# Side-chain swaps in a nanobody against a Salmonella DUF4158 protein

The target is a DUF4158 domain-containing protein from Salmonella enterica, possibly just one domain of it.

Target sequence: MDACDTAYPRLKSNITTYQLERWYTPTGEEQDFCSKSLRDGQYKLGFFLLLKTFQCLGYFVTTAYIPGSIINHIASTEALKAEPQQLVAYDSSRTRRHHIGLIRTFLNVKPFSAKGRMLMMQAMAACALTKN

Starting nanobody: QVQLQESGGGLVQAGGSLRLSCAVSGITVSNSVLYWYRQAPGKQRELVAIIRRDGYTTYADSAKGRFTISRDNTKNTVYLQMDNLKPEDTAVYYCNALHRDIYYWGQGTQVTVSS

Backbone model:
Amino acid sequence: MDACDTAYPRLKSNITTYQLERWYTPTGEEQDFCSKSLRDGQYKLGFFLLLKTFQCLGYFVTTAYIPGSIINHIASTEALKAEPQQLVAYDSSRTRRHHIGLIRTFLNVKPFSAKGRMLMMQAMAACALTKN
Amino acid sequence: QVQLQESGGGLVQAGGSLRLSCAVSGITVSNSVLYWYRQAPGKQRELVAIIRRDGYTTYADSAKGRFTISRDNTKNTVYLQMDNLKPEDTAVYYCNALHRDIYYWGQGTQVTVSS
């Protein structure tokens, strides 16, 4: 048995419609940033998933760990398809690494480092709780 | 050690159904992301279905409406129900799990759909 089965922090498992709208809906400013920064739409869903979950968690996770309710909400809101093969490919892509840099610049935050986190983004504490 | 063991494959007539099972040990399916992949001869392995830790499922276009991924957390097992099977579904089907950033693979089970 894996001794660390419960070690991963994660997004809330019981996300309400109010929470999806409040915390996981890209703003007009975020949509404009995406349009100016991304050359095409191939990984646009991945970009928004990283952005909105980073704002809640204070660190980046792969899309594999993002609850499907958040994925479906953002895909629906942005009129994008949640193609599972594209999400899996995105998680190991060079494009994802590029998007992390873009998001840090947009939010004016320091890069995450091996020295640990500079600061948790605790202003988002209501949406990014470790949870059962 | 982590083990994933598929079963339930076999020969079936077109239009028929099969249920694949993947018995998992060493990690818990409730804390894992579970995938079904398939690989037909001479083709690249392709994703069929995902069940995420929160229970949400997604499907490749080729599987939508015909296949259902599910899990039983008490039996630590993940399933793929395949209905209305077609000859083009003939492949080796693999169970795959992501747990703590490590991917684990099963050995695969053969599904053959005859016309």

The site centers on the target's largely helical stretch from Thr62 to Ile71, flanked by a loop around Tyr8 and a patch comprising Glu83, Pro84, Gln85 and Val88. Numbering is sequential along each chain, without an antibody scheme.

All structures and binding changes here are computed, and none is confirmed by measurement. Every swap is in the binder, and each variant is compared with its parent, the best design so far.

## Arg100→Pro

Modeled here is Arg100→Pro, which appears to leave binding about the same. In CDR3, arginine only grazes the target, whereas proline rests on target Tyr8 and makes a backbone hydrogen bond to target Tyr65. Binder Asp101 loses its bonds to Tyr65, so gain and loss may cancel. The parent stays.

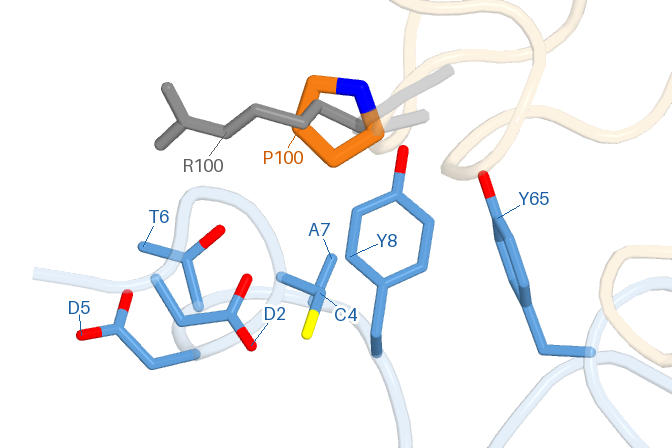
Arg100→Pro near target Tyr8 and Tyr65, with the old side chain gray, the new one orange and target residues blue. Each close-up shows one of several predicted models, with close polar atoms joined by dashes; the description keeps to bonds found in a majority of the models.

## Arg53→Leu

With Arg53→Leu, the binder is predicted to bind more avidly. This CDR2 arginine lies against target Tyr65, close to the like charge of target Arg10. Leucine packs against target Tyr8 instead, and probably helps by removing repulsion while fitting an aromatic surface. This variant becomes the parent.

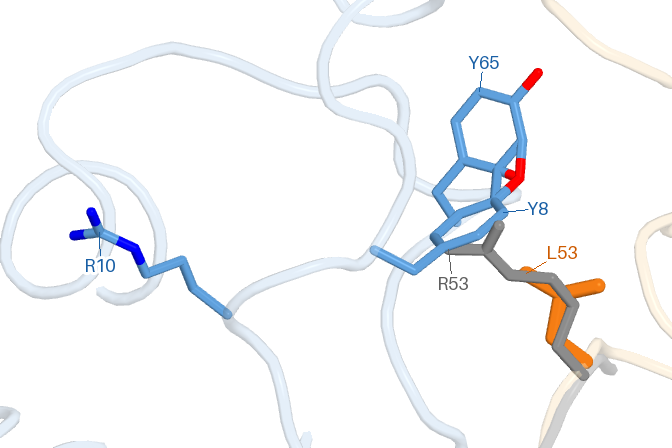
Arg53→Leu with target Tyr8, Arg10 and Tyr65.

## Arg52→Asn

Bearing Arg52→Asn, the binder is expected to bind far less strongly. The CDR2 arginine hydrogen-bonds to the backbone of target Thr63 and Ala64 and lies against target Ile71. Asparagine seems too short to replace it, and binder Asp54 also loses its bond to target Gly68. New contacts with target Arg10 do not compensate, and Arg52 stays.

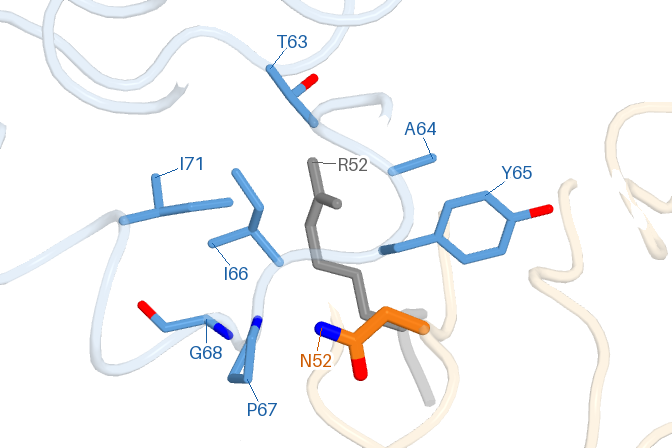
Arg52→Asn with target Thr63, Ala64 and Ile71.

## Tyr35→His

The Tyr35→His variant probably binds much less strongly, and the model cannot place it reliably. The CDR1 tyrosine only brushes target Ala64 and Val88, which explains little, though a more polar ring may suit these nonpolar neighbors poorly. The swap is dropped.

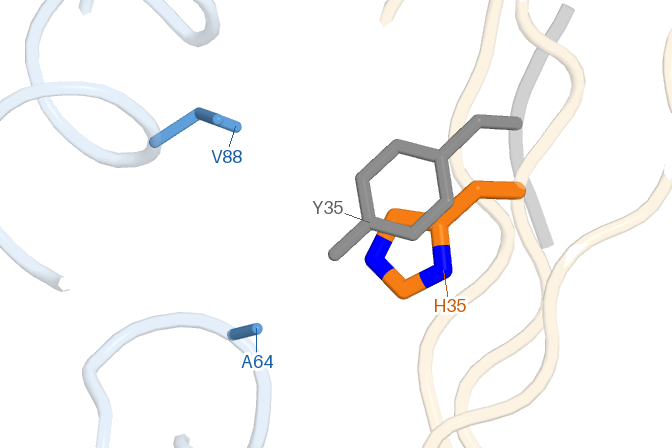
Tyr35→His with target Ala64 and Val88.

## Tyr56→Arg

The predicted effect of Tyr56→Arg on affinity is strongly detrimental. In CDR2, tyrosine covers target Gly68 and hydrogen-bonds to target Asn72. Arginine yields no dependable binding geometry, perhaps because a long, charged chain sits badly against this helix. The parent is kept.

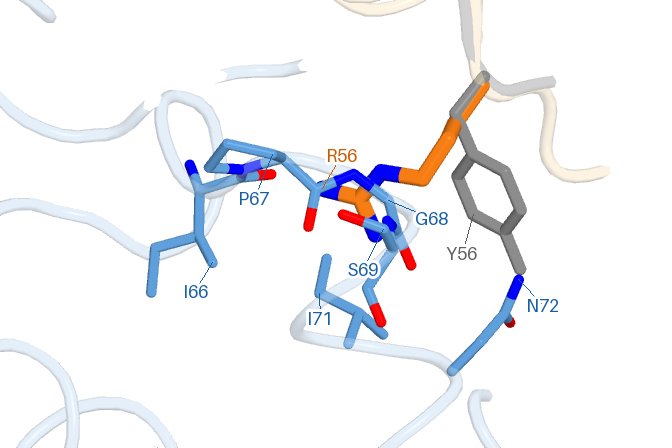
Tyr56→Arg, laid onto the parent's pose, with target Gly68 and Asn72.

## Leu98→Phe

Relative to the parent, Leu98→Phe weakens the modeled interaction. The CDR3 leucine rests on target Tyr65, and phenylalanine keeps that contact while also reaching target Ala64. The contacts do not explain the loss, though the ring may fit awkwardly. Leu98 stays.

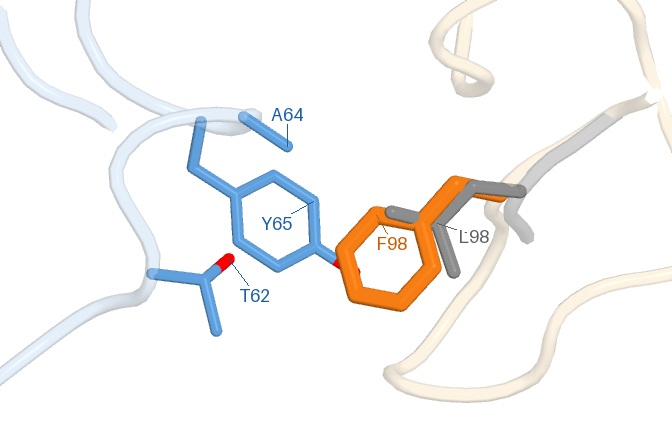
Leu98→Phe with target Ala64 and Tyr65.

## Arg100→Pro with Leu53 present

Arg100→Pro, now modeled alongside Leu53, again appears to leave binding essentially unaffected. Arginine's contact with target Cys4 gives way to proline's with target Tyr8. Binder Pro100 and Leu98 gain backbone bonds to target Tyr65 while Asp101 loses its own, which looks like an even exchange. The parent is unchanged.

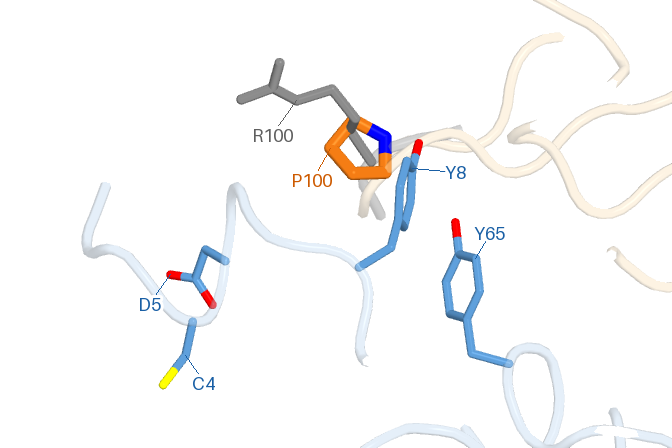
Arg100→Pro with target Cys4, Tyr8 and Tyr65.

## Ile50→Ala

With Ile50→Ala, the model suggests less avid binding. The CDR2 isoleucine sits against target Pro84, while alanine makes no lasting contact. Binder Tyr35 now meets target Val88, but apparently cannot make up for the lost nonpolar bulk. Ile50 is retained.

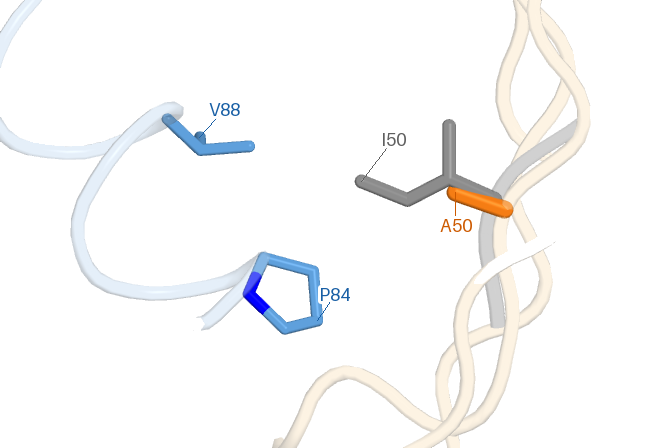
Ile50→Ala with target Pro84 and Val88.

## Asp101→Ile

Bearing Asp101→Ile, the binder is computed to bind less strongly. The CDR3 aspartate bonds to target Tyr65 through both backbone and side chain, whereas isoleucine has no polar side chain and no stable contact. A new backbone bond from binder Arg100 to Tyr65 seems insufficient. Asp101 stays.

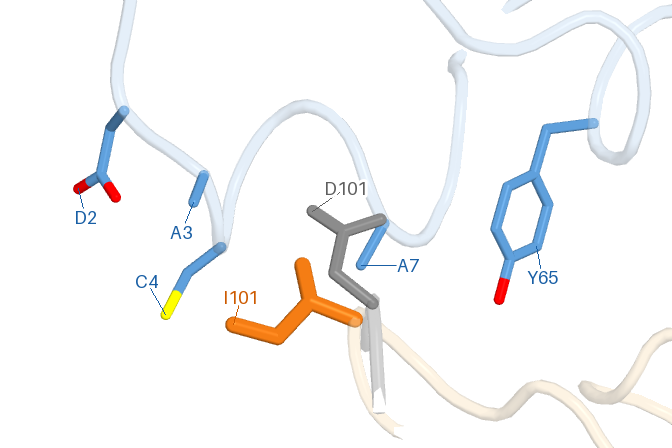
Asp101→Ile with target Cys4, Ala7 and Tyr65.

## Val33→Met

The Val33→Met variant is expected to bind far less strongly. The CDR1 valine nestles against target Ala64 and Tyr65, and with methionine no trustworthy complex emerges. A longer chain plausibly crowds the center of the interface. The swap is discarded.

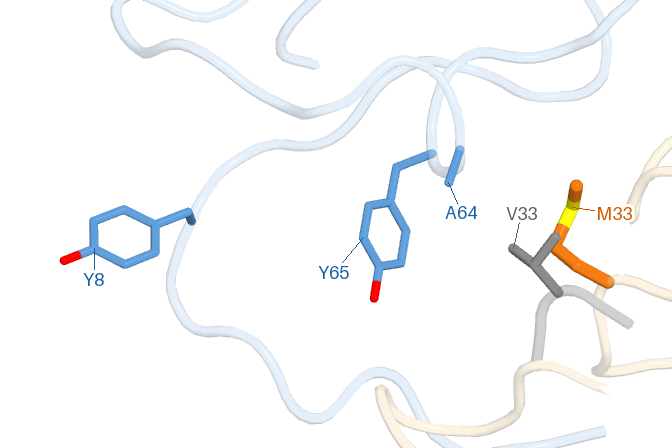
Val33→Met with target Tyr8, Ala64 and Tyr65.

## Ile50→Phe

For Ile50→Phe, the computed effect on affinity is sharply detrimental. Phenylalanine keeps target Pro84 and adds target Val88, but binder Asp101 loses a hydrogen bond to target Tyr65. Together with the alanine result, this suggests a space sized for a medium side chain. The parent stands.

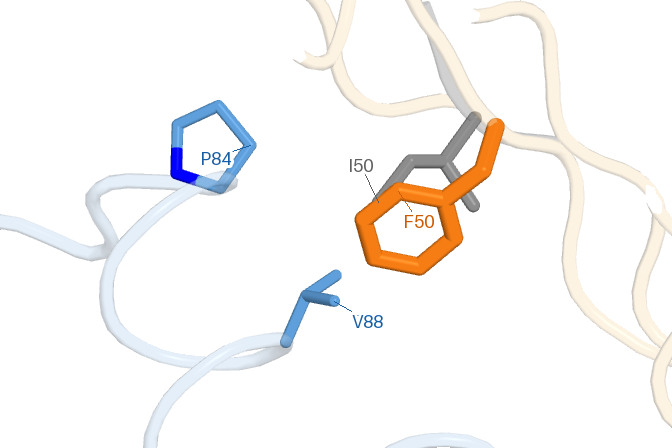
Ile50→Phe with target Pro84 and Val88.

## Arg52→Tyr/Tyr59→Trp

Against the parent, Arg52→Tyr/Tyr59→Trp makes the predicted interaction much weaker. Tyr52 lies against target Gly68 and Ile71 but lacks arginine's bonds to the target backbone. At CDR2 position 59, either ring merely skims target Pro84. The contacts point toward position 52, but this pair cannot apportion the loss. Neither swap is kept.

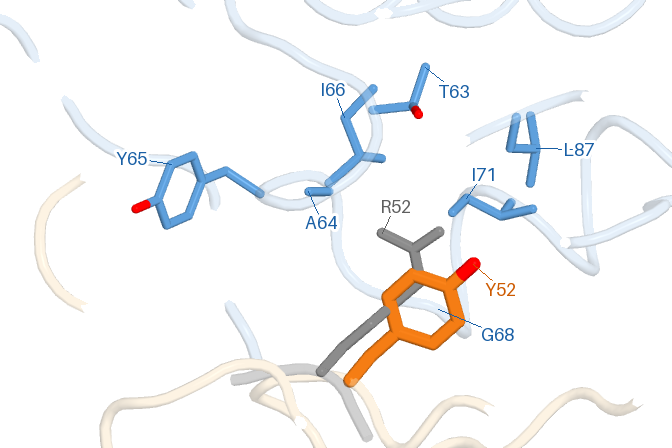
Arg52→Tyr with target Thr63, Ala64, Gly68 and Ile71.

## Tyr35→Phe

In the model, Tyr35→Phe appears to enhance binding. Both rings only lightly touch target Ala64 and Val88, so the benefit may come from removing a hydroxyl from nonpolar surroundings. Elsewhere, binder Leu98 gains target Thr62, Arg100 makes a backbone bond to target Tyr65, and Asp101 shifts a hydrogen bond from Tyr65 to target Tyr8. This is the new parent.

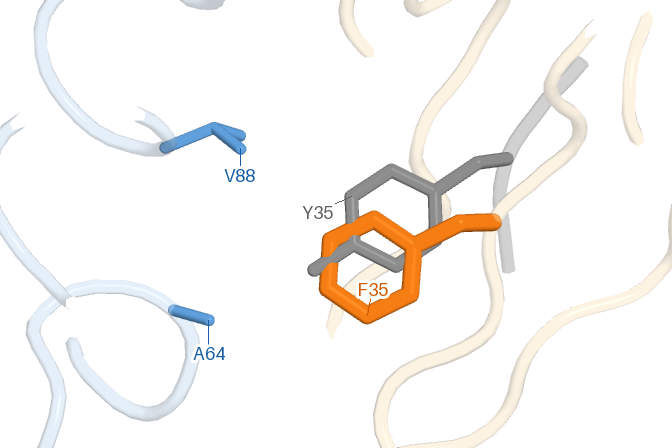
Tyr35→Phe with target Ala64 and Val88.

## Tyr56→Leu

With Tyr56→Leu, the binder is expected to bind far less avidly. Leucine still covers target Gly68 but gives up target Asn72, and binder Arg52 loses its packing against target Ala64. Nonpolar bulk without a hydrogen bond seems inadequate here. The swap is dropped.

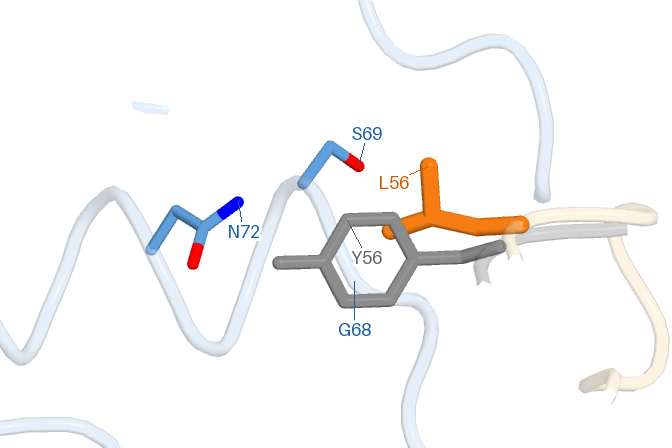
Tyr56→Leu with target Gly68, Ser69 and Asn72.

## Leu53→Phe

Bearing Leu53→Phe, the binder is predicted to bind much less strongly. In this background both side chains rest on target Tyr65, but with phenylalanine, binder Leu98 loses target Thr62 and Asp101 loses its bond to target Tyr8. The larger ring may disturb how CDR3 seats. Leu53 stays.

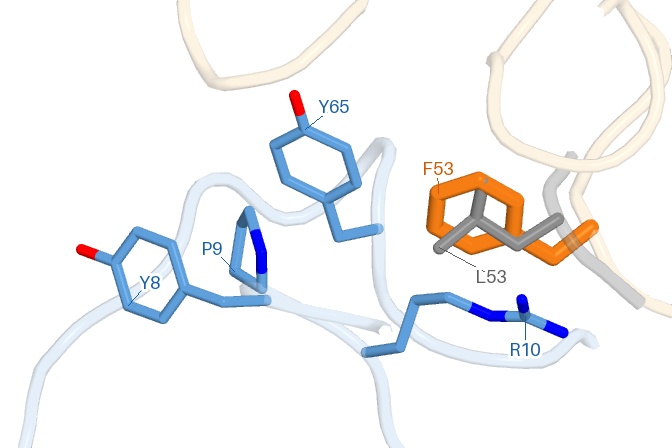
Leu53→Phe with target Tyr8, Arg10 and Tyr65.

## Tyr56→Ser/Thr58→Ala

The Tyr56→Ser/Thr58→Ala variant probably binds more strongly, according to the model. Serine trades tyrosine's packing and its bond to target Asn72 for a hydrogen bond to the backbone of target Gly68. Ala58, also in CDR2, keeps threonine's contact with target Pro84, and the binder's framework Leu47 gains a backbone bond to target Gln85.

Smaller side chains may let this edge settle closer, though neither swap can be credited alone. Binder Arg52 loses its contacts with target Thr63 and Ala64, so those are evidently dispensable here. Both swaps are carried forward.

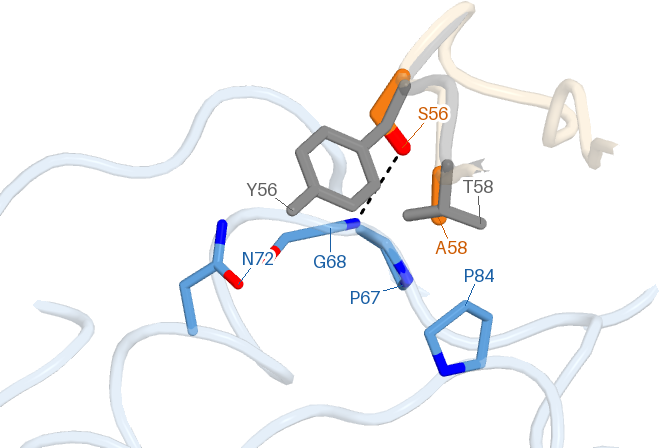
Tyr56→Ser/Thr58→Ala with target Gly68, Asn72 and Pro84.

## Phe35→His

The modeled effect of Phe35→His on affinity is detrimental. Phenylalanine now packs against target Ala64, while histidine holds no consistent contact, and binder Leu98 loses target Thr62. A polar ring again seems ill suited to this spot. Phe35 stays.

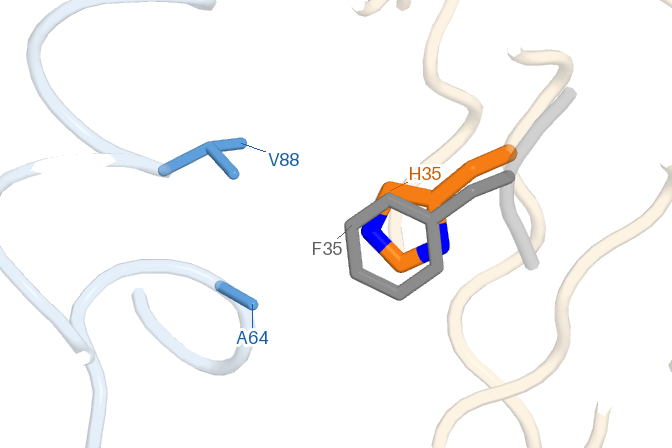
Phe35→His with target Ala64 and Val88.

## Phe35→Arg

Compared with the parent, Phe35→Arg makes the computed interaction far weaker. Phenylalanine rests on target Ala64, but the arginine variant cannot be positioned with confidence. Burying a charge beside target Ala64 and Val88 is probably costly, consistent with histidine and tyrosine also trailing phenylalanine. The parent is kept.

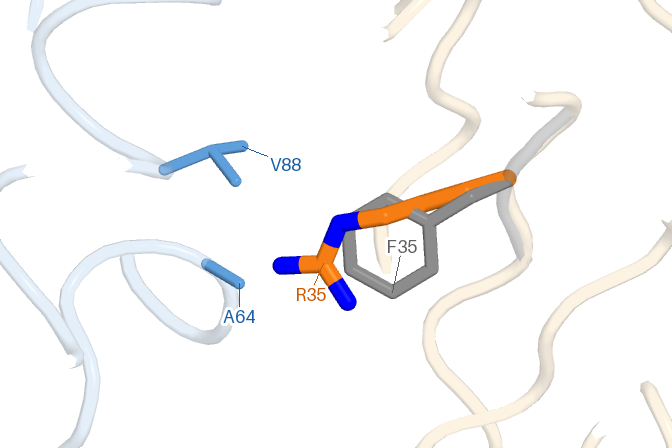
Phe35→Arg, laid onto the parent's pose, with target Ala64 and Val88.

## The final design

The best design carries Tyr35→Phe/Arg53→Leu/Tyr56→Ser/Thr58→Ala. It is predicted to bind far better than the starting nanobody, with a confidently modeled interface.

Final sequence: QVQLQESGGGLVQAGGSLRLSCAVSGITVSNSVLFWYRQAPGKQRELVAIIRLDGSTAYADSAKGRFTISRDNTKNTVYLQMDNLKPEDTAVYYCNALHRDIYYWGQGTQVTVSS

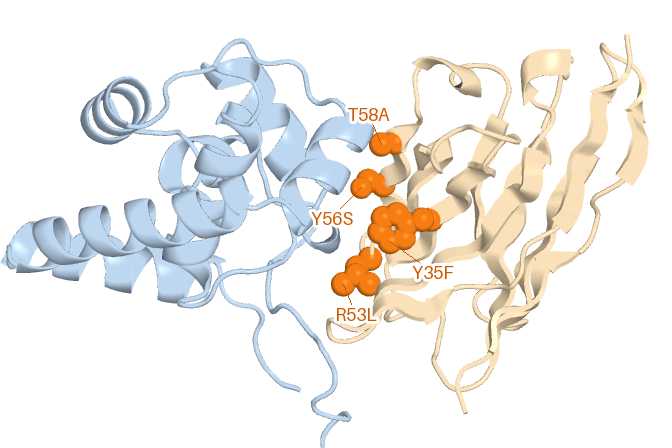
The final complex, with the target pale blue, the binder pale orange and the changed side chains as orange spheres.

## What the target wants

Around target Ala64 and Tyr65, the predictions favor closely sized nonpolar side chains: binder Val33, Phe35, Leu53 and Leu98. They disfavor enlarging 33, 53 or 98, adding polarity at 35, and placing arginine at 53 near target Arg10. In CDR3, they favor the hydrogen-bonding Asp101 over isoleucine, facing target Tyr8 and Tyr65, while position 100 accepts arginine or proline.

Along the target helix, the models favor the long Arg52 against target Ile71, with binder Asp54 and Ser56 bonding to the backbone of target Gly68. Ser56 is supported only together with Ala58. Asparagine at 52 and leucine or arginine at 56 fare poorly.

Binder Leu47 and Ala58 cover the patch around target Pro84. Nearby, the predictions prefer Ile50 to both alanine and phenylalanine, although it is not among the final design's steady contacts. Throughout, they favor matching size and polarity over adding bulk for extra contact.